Tracing side chains in a minibinder against RraB

The starting design was a 63-residue helical minibinder modelled against RraB, a bacterial inhibitor of ribonuclease E. All structures and binding effects described here were computed, not measured.

Target sequence: MTQTLNRLRKLQITDDEELKLEYFFYTNTQNKAAQLAAEMEKLHYTVKHGVSAGDKNLFIVTGWTTRMKMSDEIVRKWTNKMCETGYIFDCEFDGWETNPDQDDSE

Starting binder sequence: NRLRDFLERYGLAEYGEKSVEELASMSSSELRGLYEISAAKGKVSDYADFRDEFLAAVEEALQ

In silico complex, binder last:
């Protein structure tokens, strides 16, 4: 179980809870970032991309998924899919975060 | 104080001019940006560790 899932369990978020996940990728060109962003839009995820705050030669791709259950299996499979997608587009998946106090307008 | 020590440890001393309330109200995107700055300086390599340390320091400062 990831450190983020452990934190959710401490807040009593059960594995049947459905949340959007904030995802993060990094890559070394704007074109690769834009191509991955288009792929995320096909999944109906929100997405933005731009220059990393820490390195002008690094680009972030980030956004929010659709809602999914917070079970270990579902999140693990999703993480594997994100890693595979990142590999295809030469973008490094750097994990996910979430907010237990989400509403539908996010 | 713990928050100032955090900012110095992670190479973010320039953010010491911000109030505790300003730091506590940062969006997840803004906090990720601080992590990126710190990571580029080689001060951290795991966002979850960075976030947890930041939240603990802010919580203490708000007391």
């Amino acid at each position: 179980m990831t450190q983020t899932l452990n934190r959710l369990r401490k807040l009593q978020i059960t594995d049947d809870e459905e949340l959007k996940l904030e995802y993060f990728f990094y890559t070394n060109t704007q074109n690769k970032a834009a191509q991955l962003a288009a792929e995320m839009e096909k999944l109906h995820y929100t997405v933005k991309h731009g220059v990393s705050a820490g390195d002008k030669n690094l680009f972030i791709v980030t956004g929010w998924t659709t809602r999914m259950k917070m079970s270990d299996e579902i999140v693990r499979k999703w993480t594997n899919k994100m890693c595979e997608t990142g590999y295809i587009f030469d973008c490094e998946f750097d994990g996910w975060e979430t907010n237990p106090d989400q509403d539908d307008s996010e | 104080n713990r928050l100032r020590d955090f900012l110095e440890r992670y190479g973010l001393a320039e953010y010491g001019e911000k109030s505790v309330e300003e730091l506590a109200s940062m969006s997840s995107s803004e906090l990720r940006g601080l992590y990126e700055i710190s990571a580029a300086k080689g001060k951290v390599s795991d966002y979850a560790d960075f976030r947890d340390e930041f939240l603990a320091a802010v919580e203490e400062a708000l007391q």

The binder sat on the target through its fourth and fifth helices. Helix 4 ran across target strand residues E22, F24, Y26 and D94 to the loop at S52 to G54, while helix 5 lay near target Q3, R7 and E97. This design was the first lead. Substitutions below always refer to the binder, and their contact partners to the target.

The first mutant was S28→A/D46→Q/Y47→L/R51→Q. S28 had hydrogen-bonded to E22, D46 had grazed Q3, and Y47 and R51 had rested against E97, with R51 forming a salt bridge. As a variant of the current lead, it was predicted to be a much weaker binder. No reliable pose emerged, possibly because both acidic target residues had lost a polar partner.

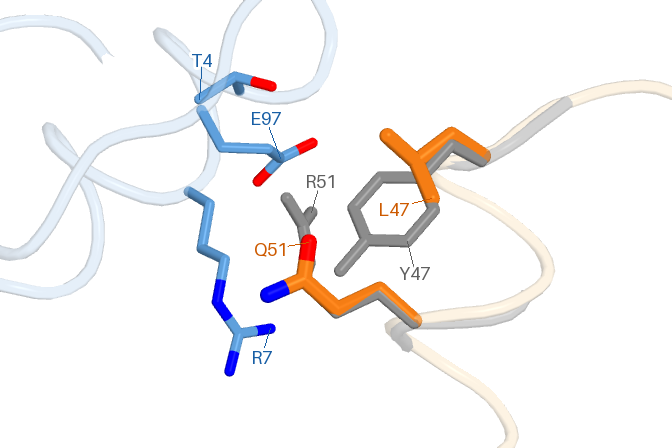
R51→Q and Y47→L overlaid on the lead's pose near target T4, R7 and E97, with old side chains gray, new ones orange and target residues blue. Each close-up shows one of several predicted models, with close polar atoms joined by dashes; the description keeps to bonds found in a majority of the models.

A40→S/L55→K altered an alanine lying against loop residue G54 and a helix 5 leucine with no steady target contact. The predicted consequence was weakened binding. S40 added a hydrogen bond to the G54 backbone, but R51 no longer packed against E97. A new hydrogen bond need not improve the interface as a whole.

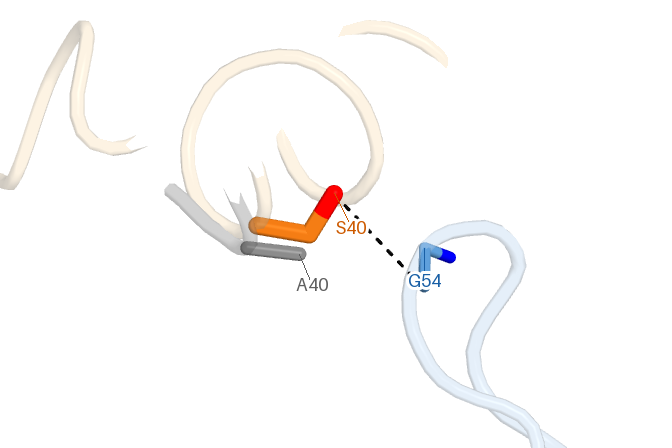
A40→S beside target G54.

Next came R32→I/L55→I. In helix 4, R32 had lain against F24, hydrogen-bonded to Y26 and formed a salt bridge with D94, whereas L55 had no regular partner. After these substitutions, the binder showed a large loss in predicted affinity and could not be placed confidently. Isoleucine has neither arginine's reach nor its charged tip, making position 32 the likelier cause.

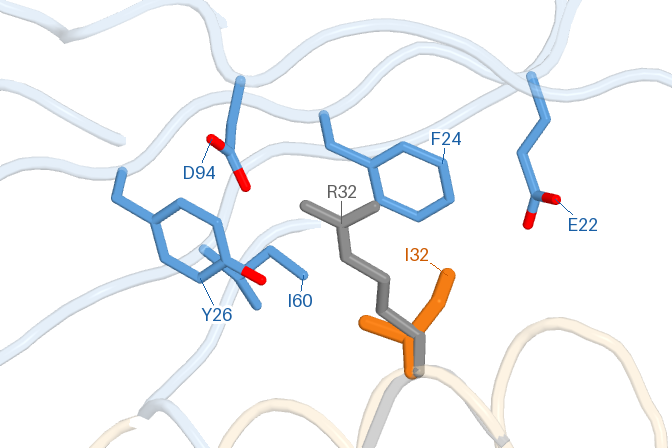
R32→I overlaid on the lead's pose near target F24, Y26 and D94.

In E36→R/A48→P/R51→E/D52→A, the original E36 had hydrogen-bonded to Y26, S52 and the A53 backbone. A48 and D52 had touched Q3, the latter lightly, and R51 had paired with E97. This mutant was a far weaker binder in the model, with no dependable pose. The charge reversals could have spoiled the hydrogen bonds at 36 and repelled E97, and proline tends to disrupt a helix.

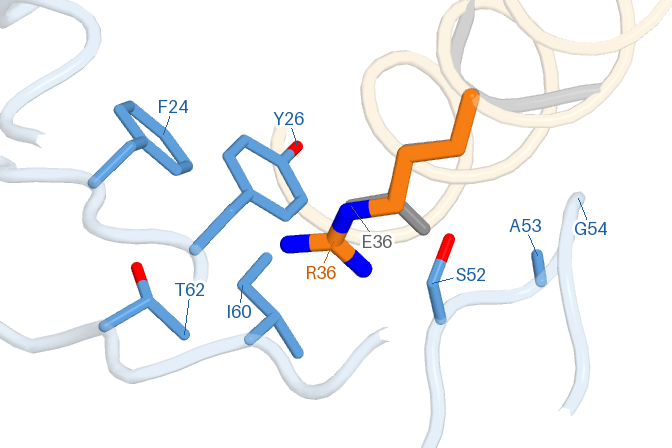
E36→R overlaid on the lead's pose near target Y26, S52 and A53.

R32→Y/I37→L replaced the arginine spanning F24, Y26 and D94 and the isoleucine resting on A53. The computed result was sharply weakened binding and an uncertain pose. Tyrosine might suit aromatic neighbors, but it cannot supply a positive charge to D94.

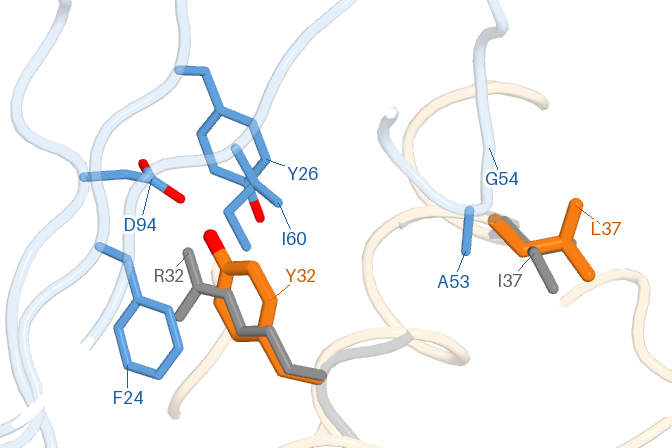
R32→Y and I37→L overlaid on the lead's pose near target F24, Y26, A53 and D94.

E36→D/R51→L changed the partner of Y26 and S52 along with the salt bridge partner of E97. Predicted affinity afterward fell far below the current lead's, and no convincing complex formed. Aspartate keeps the charge but is one carbon shorter, perhaps too short here, while leucine cannot pair with an acid.

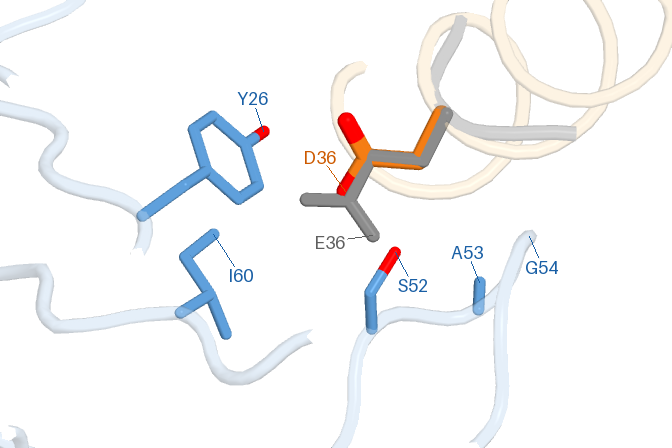
E36→D overlaid on the lead's pose near target Y26, S52 and A53.

R32→H/G33→A/I37→V/Y47→F involved the arginine reaching D94, the glycine and isoleucine beside A53, and the tyrosine on E97. The mutant was expected to bind much more weakly, and its position was unresolved. Three substitutions were modest, so suspicion fell on histidine, which is shorter than arginine and usually neutral.

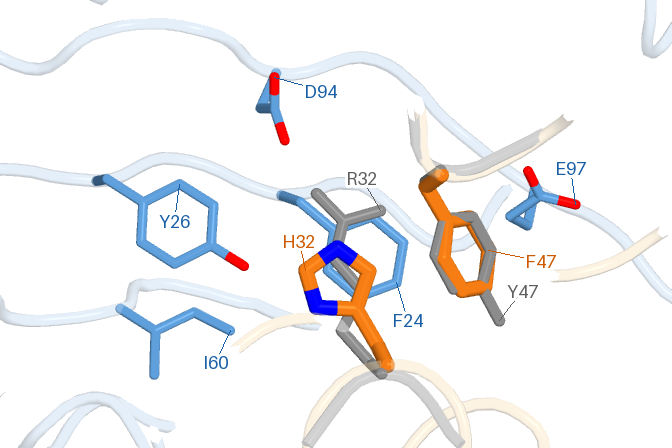
R32→H and Y47→F overlaid on the lead's pose near target F24, Y26, D94 and E97.

In I37→D/D49→E, the isoleucine had packed against A53 and the helix 5 aspartate had only brushed Q3. The modelled consequence was greatly weakened binding, without a trustworthy pose. Putting a charge against alanine's methyl group probably cost more than lengthening a peripheral acid.

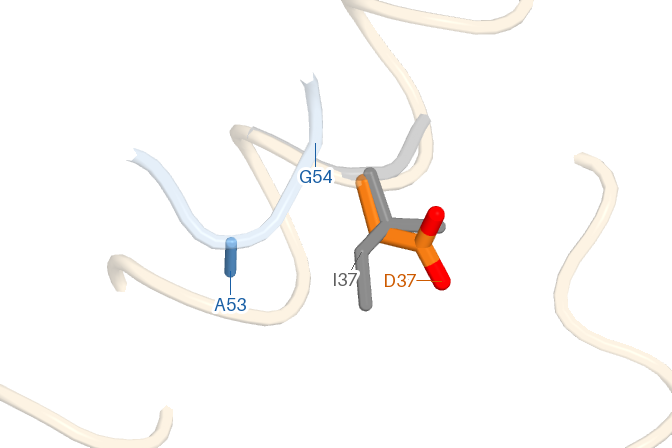
I37→D overlaid on the lead's pose near target A53 and G54.

A40→S/R51→K changed the alanine on G54 and the arginine that paired with E97 but also lay close to the positively charged R7. After these substitutions, the binder showed a large gain in predicted affinity and became the current lead. S40 simply rested on G54. K51 kept the E97 salt bridge, no longer crowded R7, and hydrogen-bonded to N99 and the T98 backbone. Y47 gained packing against F24, and binder D49 and D52 now formed salt bridges with R7. Lysine's smaller tip plausibly fitted this site better, although it was not tested alone.

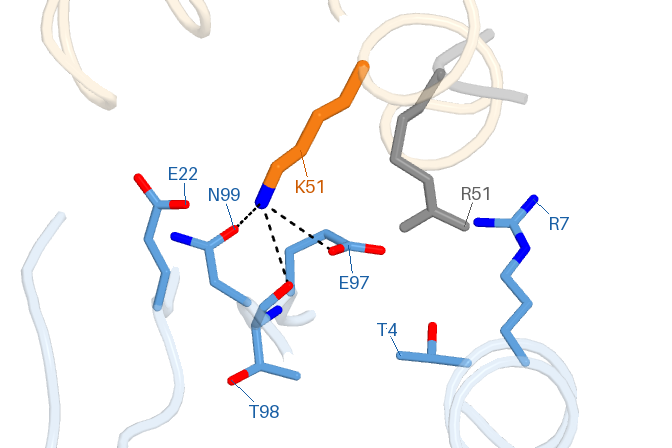
R51→K among target R7, E97, T98 and N99.

R32→H/E36→D/Y47→H/D52→E was built on that lead. R32 and E36 had converged on Y26, Y47 had touched F24 and E97, and D52 had paired with R7. It was predicted to be a much weaker binder and found no reliable pose. Shortening both 32 and 36 may have left their polar partners out of reach.

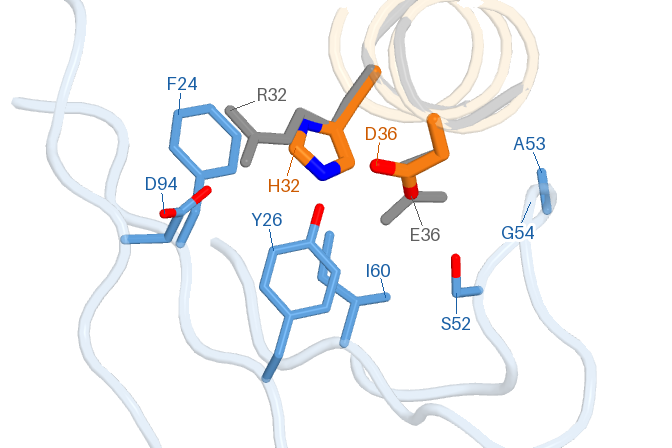
E36→D and R32→H overlaid on the lead's pose near target Y26, S52 and D94.

R32→Y/E36→I replaced just those two partners of Y26, which also reached D94 and S52, respectively. The predicted effect was severely weakened binding, with no settled placement. Added hydrophobic surface apparently could not replace their salt bridge and hydrogen bonds.

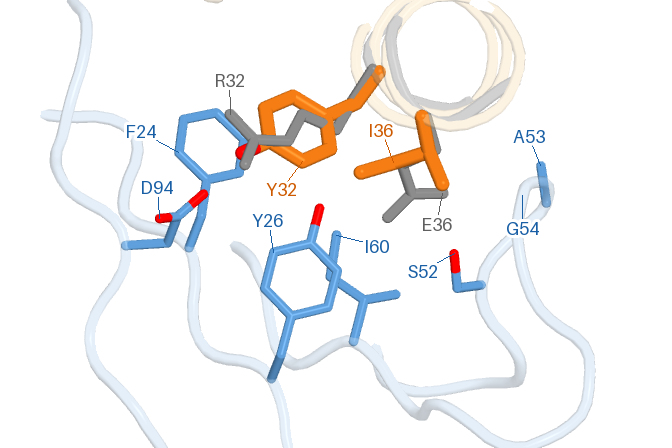
R32→Y and E36→I overlaid on the lead's pose near target F24, Y26, S52 and D94.

E17→D/S40→A/D49→S/K51→R restored the starting residues beside G54 and E97. It also changed D49, which had paired with R7, and E17 in helix 2, which had no steady contact. The binder then showed a large loss in computed affinity. R51 kept the E97 salt bridge but sat near R7 and lacked the bonds to T98 and N99. Both S49 and D52 were left without a salt bridge to R7, and Y47 left F24. This supported the value of the S40/K51 pair without isolating it.

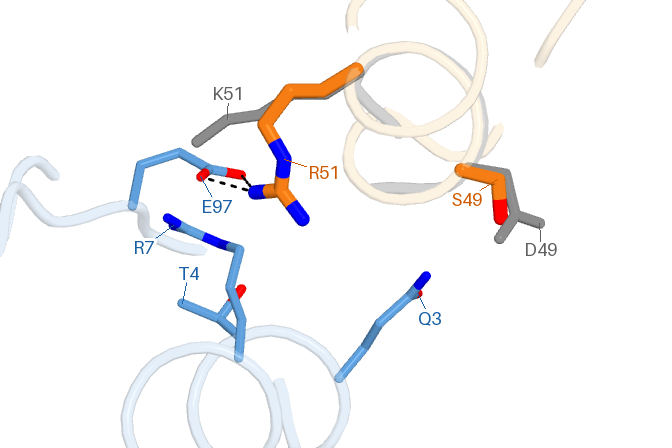
K51→R and D49→S near target Q3, R7 and E97, with the previous binder overlaid on the new pose.

In S28→I/R32→W/S40→T/Y47→T, S28 had by now only skimmed E22 and W64, S40 had touched G54, and R32 and Y47 had both packed against F24. The mutant was modelled as a far weaker binder with no credible pose. Tryptophan cannot form the D94 salt bridge, and threonine probably covered less of the strands than tyrosine had.

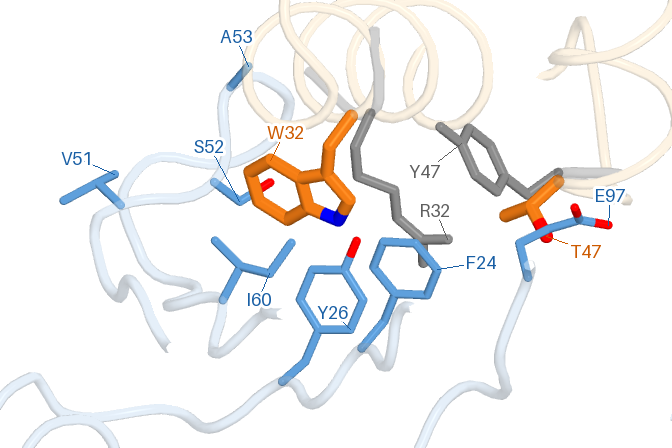
R32→W and Y47→T overlaid on the lead's pose near target F24, Y26 and E97.

R32→K/E36→H/D46→T/D49→Q altered both partners of Y26, a loop residue grazing Q3 and an acid paired with R7. The expected consequence was much weaker binding, and the pose was undetermined. Lysine preserved the charge at 32 but lacks arginine's broad hydrogen-bonding tip. With E36 also gone, its own effect remained unknown.

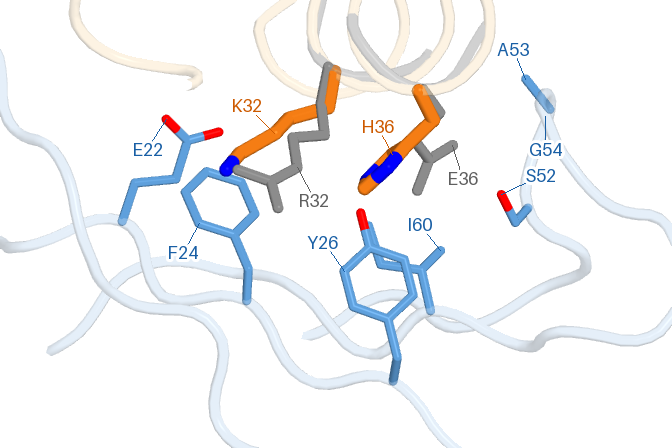
E36→H and R32→K overlaid on the lead's pose near target F24, Y26 and S52.

S29→Y/E36→I changed a serine in slight contact with E22 and K48 and the glutamate linking Y26 to the loop. Predicted affinity dropped steeply, and no firm pose was found. Isoleucine's side chain cannot hydrogen-bond, a likely explanation, though the bulky tyrosine may have contributed.

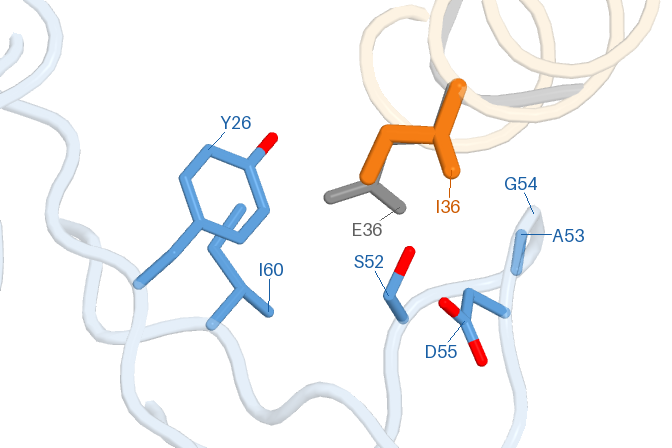
E36→I overlaid on the lead's pose near target Y26, S52 and A53.

G33→D/E36→F/I37→N/K51→Q replaced three residues around A53 and the lysine paired with E97. This mutant was computed to bind far more weakly, with an uncertain placement. It made the polar position 36 hydrophobic, made its nonpolar neighbors polar and removed the charge at 51, any of which could have hurt.

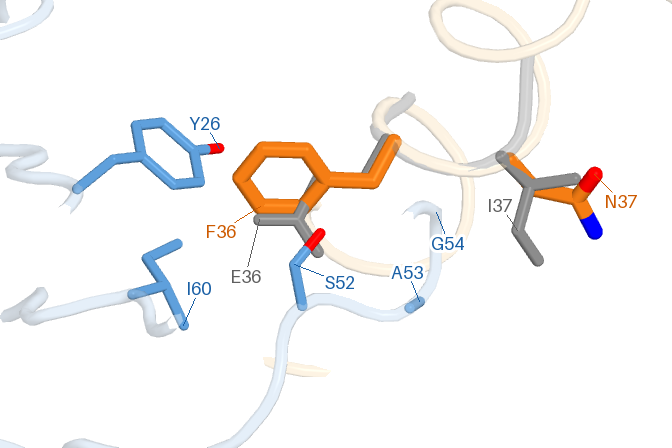
E36→F and I37→N overlaid on the lead's pose near target Y26, S52 and A53.

E36→Y/Y47→L changed the glutamate bonded to Y26, S52 and A53 and the ring against F24 and E97. The predicted consequence was greatly weakened binding, without a dependable complex. A tyrosine hydroxyl probably could not reproduce the carboxylate's bonds, and leucine offers no flat aromatic face.

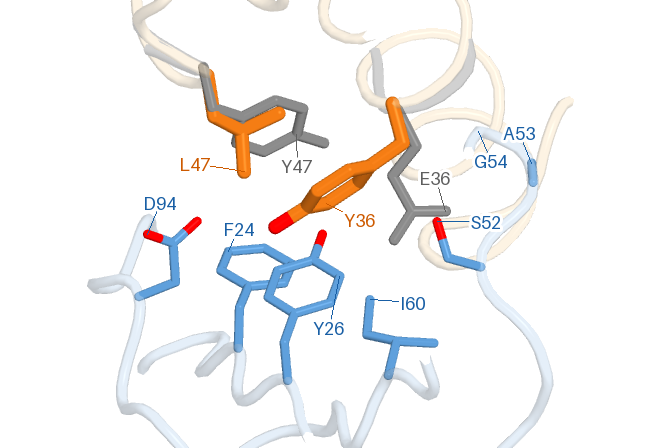
E36→Y and Y47→L overlaid on the lead's pose near target F24, Y26 and S52.

In Y10→N/L31→I/D49→E/L55→K, only D49 had held a steady target contact, its salt bridge with R7. The others lay in helices 1, 4 and 5. After these substitutions, the binder showed a gain in predicted affinity and became the current lead. None of the new residues touched the target consistently, and K51 lost its bond to N99 and came close to R7, so the contacts did not explain the gain. A40→S, D49→E and L55→K had each appeared in a mutant predicted to be weaker, showing why a combination cannot be read as a verdict on each part.

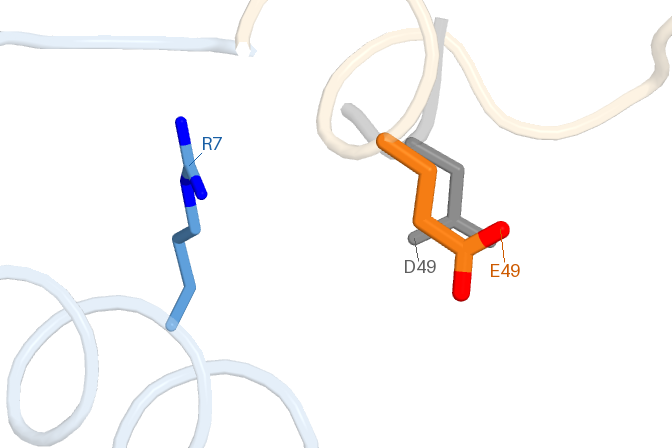
D49→E near target R7.

That lead was the best design overall. It carried Y10→N/L31→I/A40→S/D49→E/R51→K/L55→K, had a confidently modelled interface and was predicted to bind far better than the start.

Final binder sequence: NRLRDFLERNGLAEYGEKSVEELASMSSSEIRGLYEISASKGKVSDYAEFKDEFKAAVEEALQ

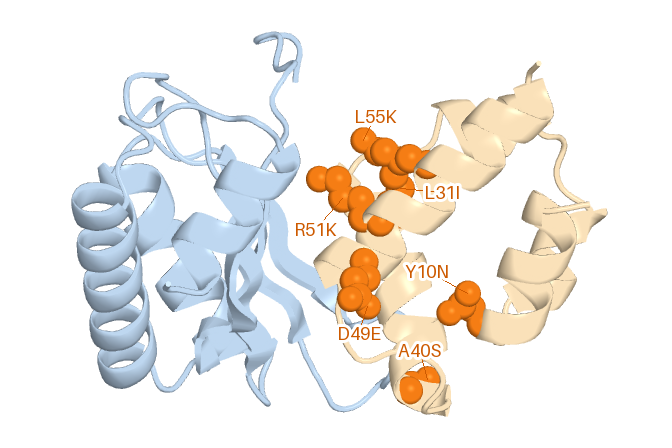
The final complex, with the target pale blue, the binder pale orange and side chains that differ from the start as orange spheres.

For this target, the predictions favored arginine at binder position 32, packing against F24 and bonding to Y26 and D94, and glutamate at 36, linking Y26, S52 and the A53 backbone. Every mutant that changed either lost its pose, although none changed one alone. Against the target loop they favored hydrophobic I37 on A53 and a small residue at 40 on G54. In the final design, binder S28 and S29 also hydrogen-bonded to target E22 and K48.

On helix 5, the predictions favored aromatic Y47 against F24 and E97, and lysine at 51, in the company of S40, reaching E97 and the T98 backbone. Small A48 rested on R7 and acidic D52 paired with R7 and K10, while a salt bridge from 49 appeared dispensable. They argued against shorter, aromatic or hydrophobic replacements at 32 and 36, charge reversal at 36, an acid at 37 and loss of the positive charge at 51.